The starting design is a 73-residue minibinder that lays its second and third helices across strands and loops of a hydrogenase maturation factor from Sulfolobaceae. All structures and binding effects described here are computed, not measured.

Target sequence: MCISFPAKVVSVQEFIVFVDYGNNVIEPVISNVDDLKPGDYVVVSYGMIMEKITEEEYNEMVRYSQELAQVLNHE

Starting design: HGPSVRDVIQISEDLLRDNPDLPRMIRDRLRRAIQASEYLAEQPPSEEIRYIKRIVLRHVLVFIDEVRAYIAQ

At the centre of the interface, binder A36 and V56 meet target I30. On one side, binder Y39, L40 and I52 gather around target I16. On the other, binder R29, F63 and E66 cover a patch formed by target Y46, M48 and M50. Each design below is made from, and compared with, the best one so far, called the working design.

## Design 1: E48V

Binder E48, in helix 3, only grazes target F18. The E48V mutant is predicted to bind less avidly than the starting design and is set aside. No reliable pose emerges, so contacts cannot explain the loss.

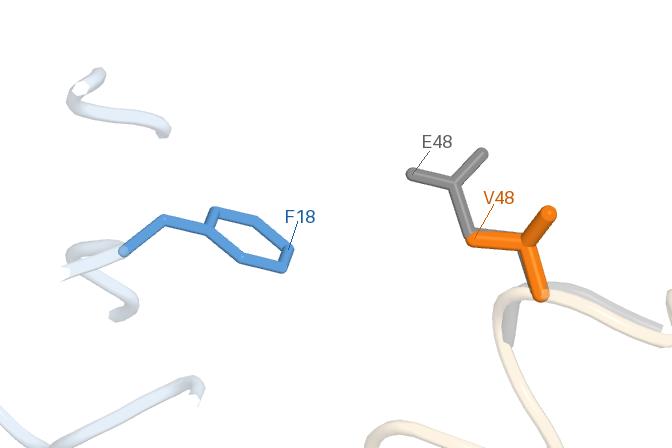
E48V beside target F18, with the old side chain in gray, the new one in orange and the target in blue. In every panel, a dashed line is a polar contact in that particular model; the description keeps to bonds found in a majority of the models.

## Design 2: E48V+E66L

The same mutation is now paired with a leucine in place of binder E66, which lies against target Y46 and hydrogen-bonds to it. For predicted binding, E48V+E66L is strongly detrimental. The pose is again uncertain. Leucine cannot supply the hydrogen bond, which may add to the cost of E48V.

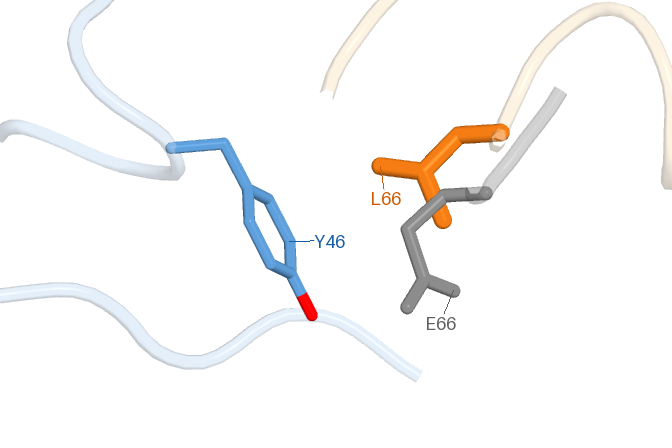
E66L shown with target Y46.

## Design 3: V56L

Binder V56 rests on target I30 from helix 3. For V56L, binding is expected to fall. Leucine still touches I30 and finds no new partner. The contacts give no clear cause, though a longer side chain may fit poorly in a space that valine already fills.

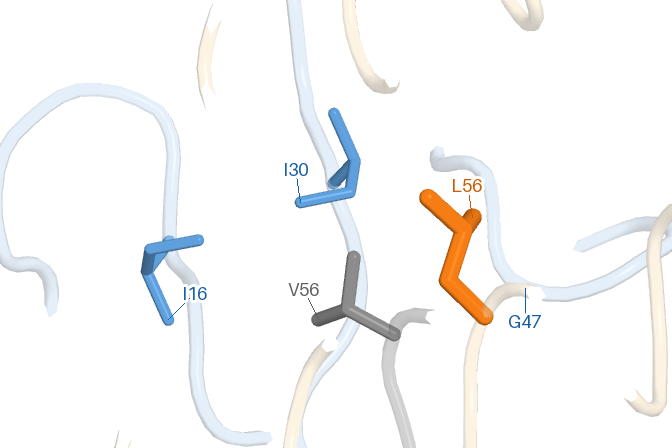
V56L among target I16, I30 and G47.

## Design 4: M25R+R29N

In helix 2, binder M25 brushes target M50, while R29 lies along target M48 and M50. The modelled effect of M25R+R29N is to leave binding about the same, and the pair is not kept.

R25 hydrogen-bonds to the backbone of target M50. N29 keeps target M48 but exchanges M50 for a hydrogen bond to target N32, and binder R32 gains a salt bridge to target D34. The new polar contacts may simply offset the lost packing.

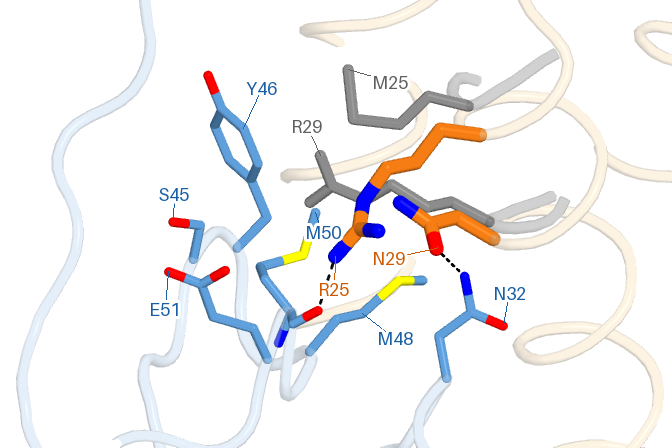
M25R+R29N with target N32, Y46, M48 and M50.

## Design 5: V62A

Binder V62, in helix 3, makes only glancing contact with target Y46. The prediction for V62A is that binding is essentially unaffected, so the starting design stays. Alanine settles against Y46, and the salt bridge from binder R32 to target D34 appears here too. Valine's extra methyl groups seem to contribute little.

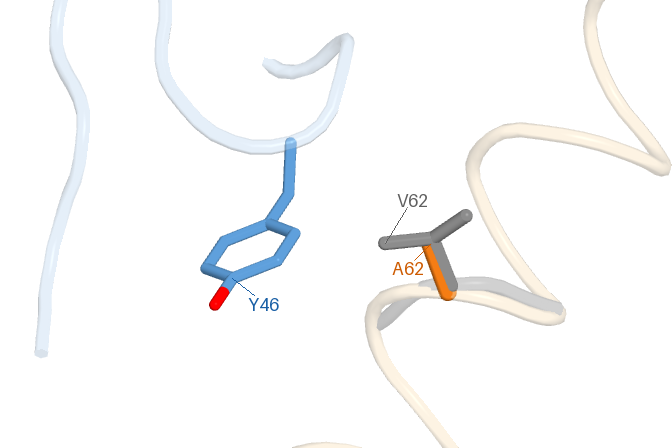
V62A next to target Y46.

## Design 6: E66D

This mutation removes one methylene from binder E66, the hydrogen-bonding partner of target Y46. The E66D mutant is predicted to bind more avidly and becomes the working design. Aspartate keeps both the hydrogen bond and the packing, so the contacts alone do not explain the gain. A shorter, less flexible side chain may give up less freedom in holding its carboxylate against the tyrosine.

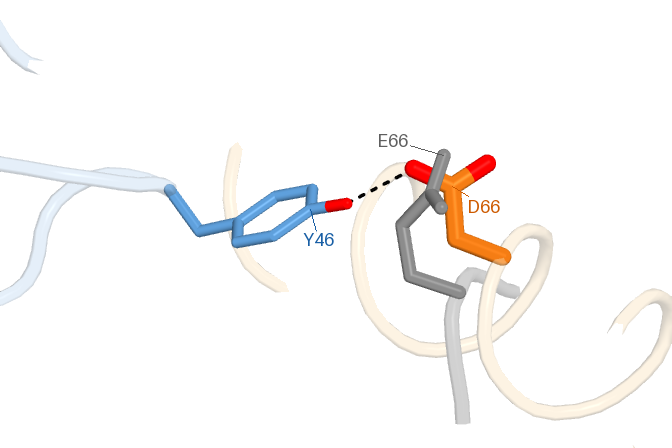
E66D alongside target Y46.

## Design 7: A36V

Binder A36 points its methyl group from helix 2 toward target I30. As far as computed binding goes, A36V is highly detrimental. Valine reaches target F15 as well as I30, but binder Y39 loses its contact with target I16. A side chain that branches so near the backbone probably props the helix away from the target.

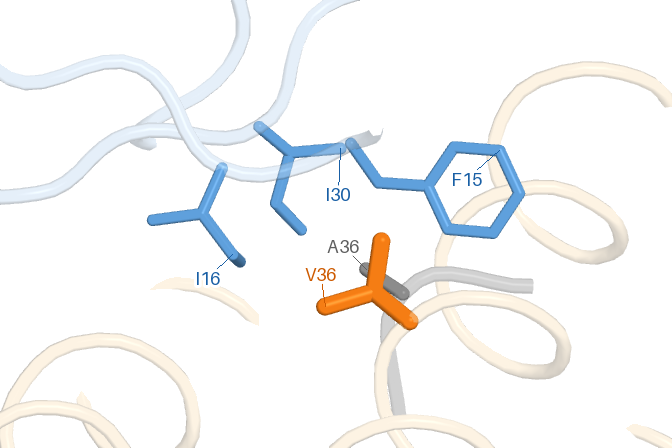
A36V among target F15, I16 and I30.

## Design 8: R29K+I55L

Binder R29 leans on target M48 and M50, and binder I55, in helix 3, on target E27 and P28. For R29K+I55L, binding is expected to drop. Lysine retains both methionines, whereas leucine keeps only P28, and binder Y51 comes away from that proline. Disturbed packing around P28 is a plausible cause, but the effects of the two mutations cannot be separated.

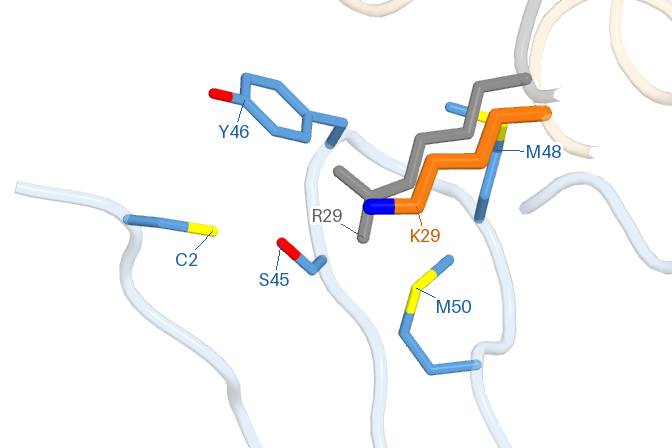
R29K with target Y46, M48 and M50.

## Design 9: Y39L

Binder Y39, in helix 2, spans target E14, F15 and I16. With Y39L, modelled engagement of the target is reduced. Leucine touches only F15, while binder L40 loses target I16 and binder F63 loses target M48. The broad aromatic ring seems to cover this turn of the target, and to steady the pose, in a way leucine cannot.

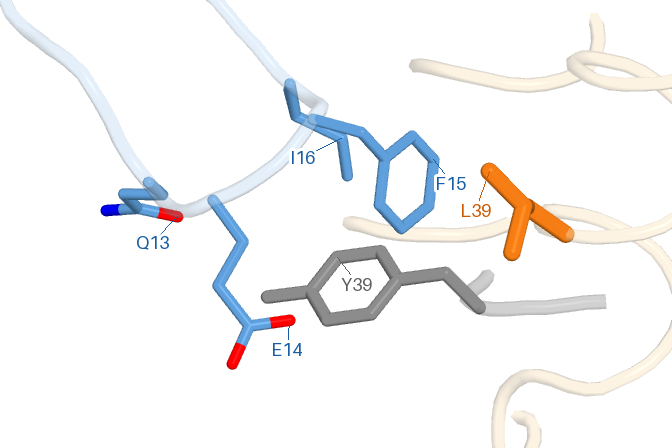
Y39L beside target Q13, E14, F15 and I16.

## Design 10: R29E

This mutation reverses the charge of binder R29, over target M48 and M50. The predicted result of R29E is much poorer binding. The binder cannot be placed with confidence, so any reason is tentative. A carboxylate may be costly to bury against methionines, and acidic target residues such as D34 and E51 could repel it.

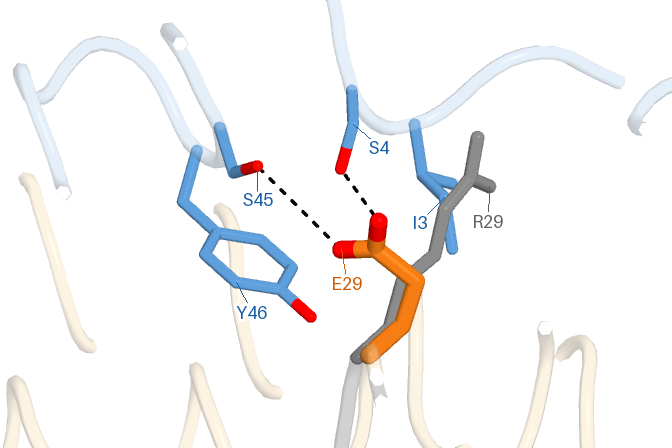
R29E with target I3, S4, S45 and Y46, the old binder laid onto the new pose.

## Design 11: D66I

Binder D66 both touches target Y46 and hydrogen-bonds to it. The D66I mutant is expected to bind less avidly than the working design.

Isoleucine keeps the packing without the hydrogen bond, and binder H59 and F63 both lose contact with Y46. New links from binder R32 to target D34 and from H59 to the backbone of target P28 apparently do not compensate. This suggests that the tyrosine is best served by a polar partner here.

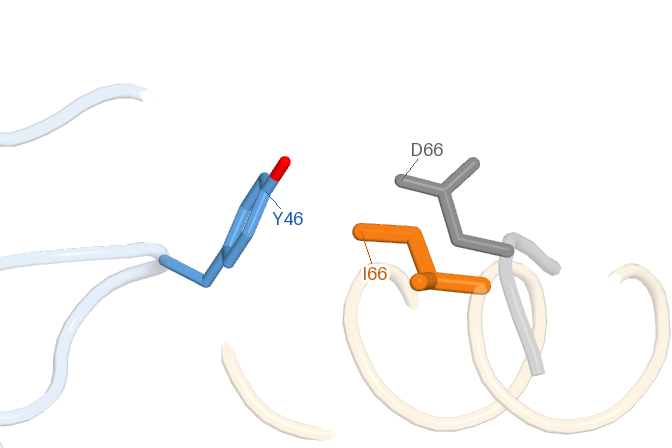
D66I next to target Y46.

## Design 12: A33V+I55V

Binder A33, in helix 2, scarcely reaches target I30, while binder I55 contacts target E27 and P28. For predicted binding, A33V+I55V is beneficial, and both mutations join E66D in the working design.

V33 now meets target M48, and V55 keeps P28 while giving up E27. Added nonpolar contact with the methionine may help, as may less bulk beside the glutamate, but neither mutation is tested alone.

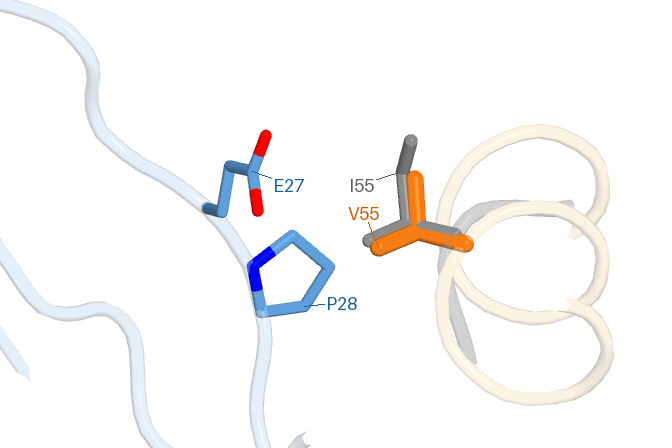
I55V with target E27 and P28.

## Design 13: R29M

Binder R29 still holds its long, charged side chain against target M48 and M50. For R29M, binding is expected to rise, and the mutation is carried forward. Methionine touches the same two residues. It probably preserves the packing of arginine's hydrocarbon stem without bringing a charge to a nonpolar patch, a reading that also fits the poor prediction for glutamate.

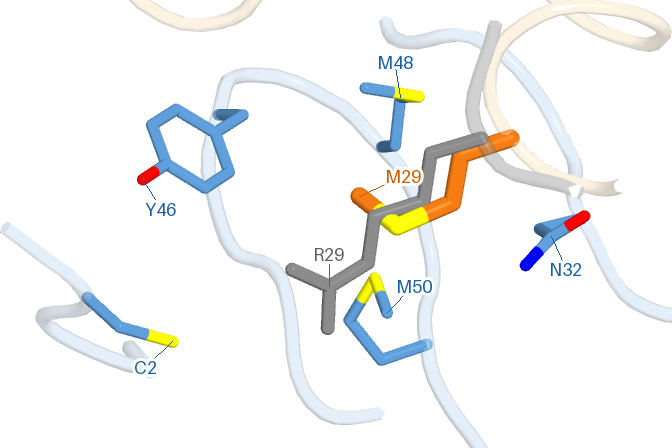
R29M among target N32, Y46, M48 and M50.

## Design 14: Y39M+E48W

Binder Y39 covers target E14, F15 and I16, and binder E48 lies just within reach of target F18. Under Y39M+E48W, computed engagement is weaker than in the working design. Tryptophan makes fuller contact with F18, but methionine holds only F15 and I16. Loss of the tyrosine ring is a likely cause, given Y39L, although replacing E48 was also unfavorable in E48V.

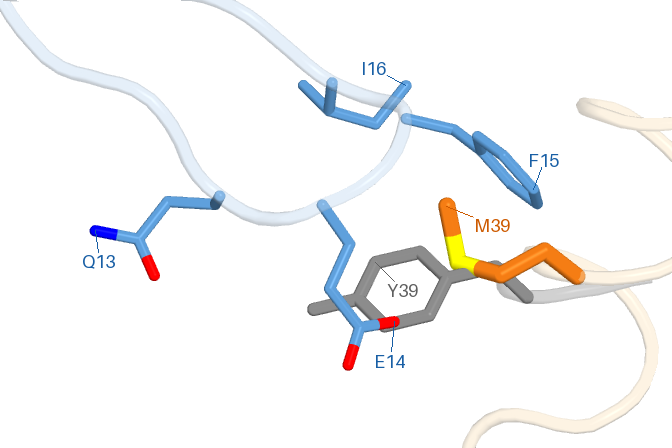
Y39M beside target Q13, E14, F15 and I16.

## Design 15: A36Y

A large aromatic side chain replaces binder A36, which sits on target I30. The prediction for A36Y is poorer binding. Tyrosine touches target F15, I30 and S31 and hydrogen-bonds to the S31 backbone, while the working design's salt bridge from binder R32 to target D34 disappears. As with valine, extra bulk here seems to win local contacts at a neighbour's expense.

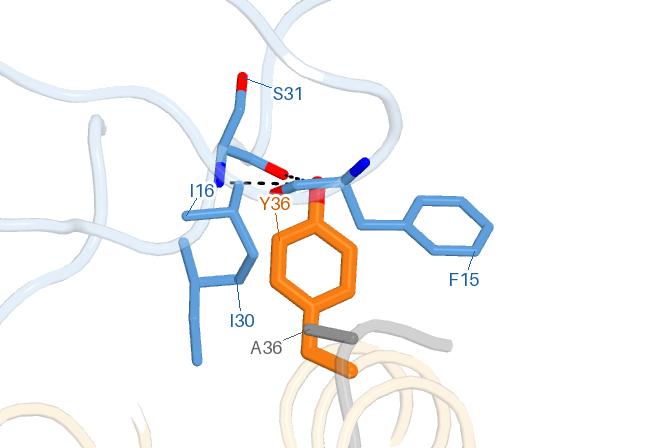
A36Y among target F15, I16, I30 and S31.

## Design 16: R32L

In the working design, binder R32 in helix 2 touches target N32 and forms the salt bridge with target D34. The R32L mutant is predicted to bind more avidly and is kept.

Leucine gives up the salt bridge and nestles among target I30, S31, N32 and M48. Binder Q35 gains a hydrogen bond to target N32, and binder A36 reaches target F15. Closer packing is probably worth more here than an ion pair that must compete with water.

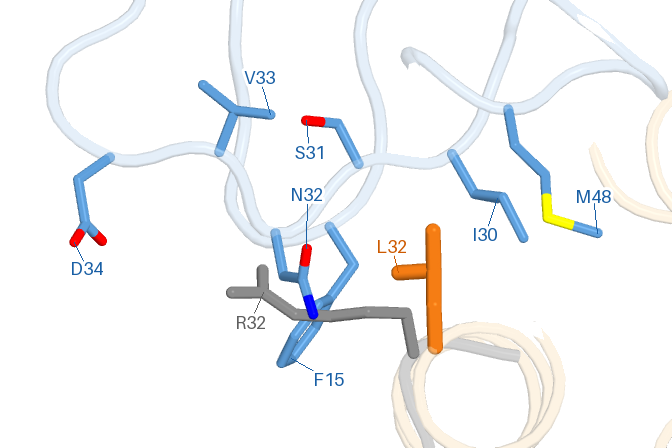
R32L with target I30, S31, N32, D34 and M48.

## The best design

The best design overall carries R29M+R32L+A33V+I55V+E66D. It is predicted to bind far better than the starting design, and its interface is modelled with confidence.

Final sequence: HGPSVRDVIQISEDLLRDNPDLPRMIRDMLRLVIQASEYLAEQPPSEEIRYIKRVVLRHVLVFIDDVRAYIAQ

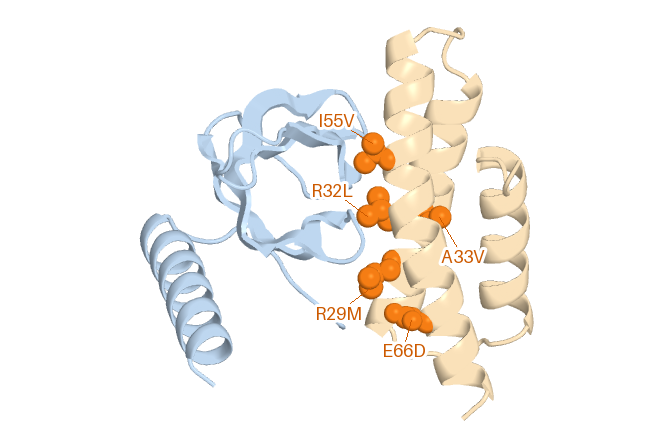
The whole final complex, with the target in pale blue, the binder in pale orange and the side chains that differ from the start as orange spheres.

## What the target asks of a binder

The predictions favor a nonpolar face on helix 2 over target I30, M48 and M50. Methionine at binder position 29 and leucine at 32 each help individually, while valine at 33 is supported only together with valine at 55. At target Y46, they favor a short hydrogen-bond acceptor, binder D66, accompanied by packing from H59 and F63. Nearby position 62 tolerates alanine.

The rest of the modelled interface depends on a close fit. The predictions favor alanine at binder position 36 and valine at 56 against target I30, and tyrosine at 39 across target E14, F15 and I16. Binder Y51, I52 and V55 surround target P28, and binder R58 pairs with target E27.

The changes to avoid, by these predictions, are enlarging binder positions 36 or 56, placing glutamate at 29, trading the ring at 39 for an aliphatic chain, and making 48 or 66 hydrophobic. Added nonpolar contact appears to pay where there is room for it and the neighbouring side chains stay seated.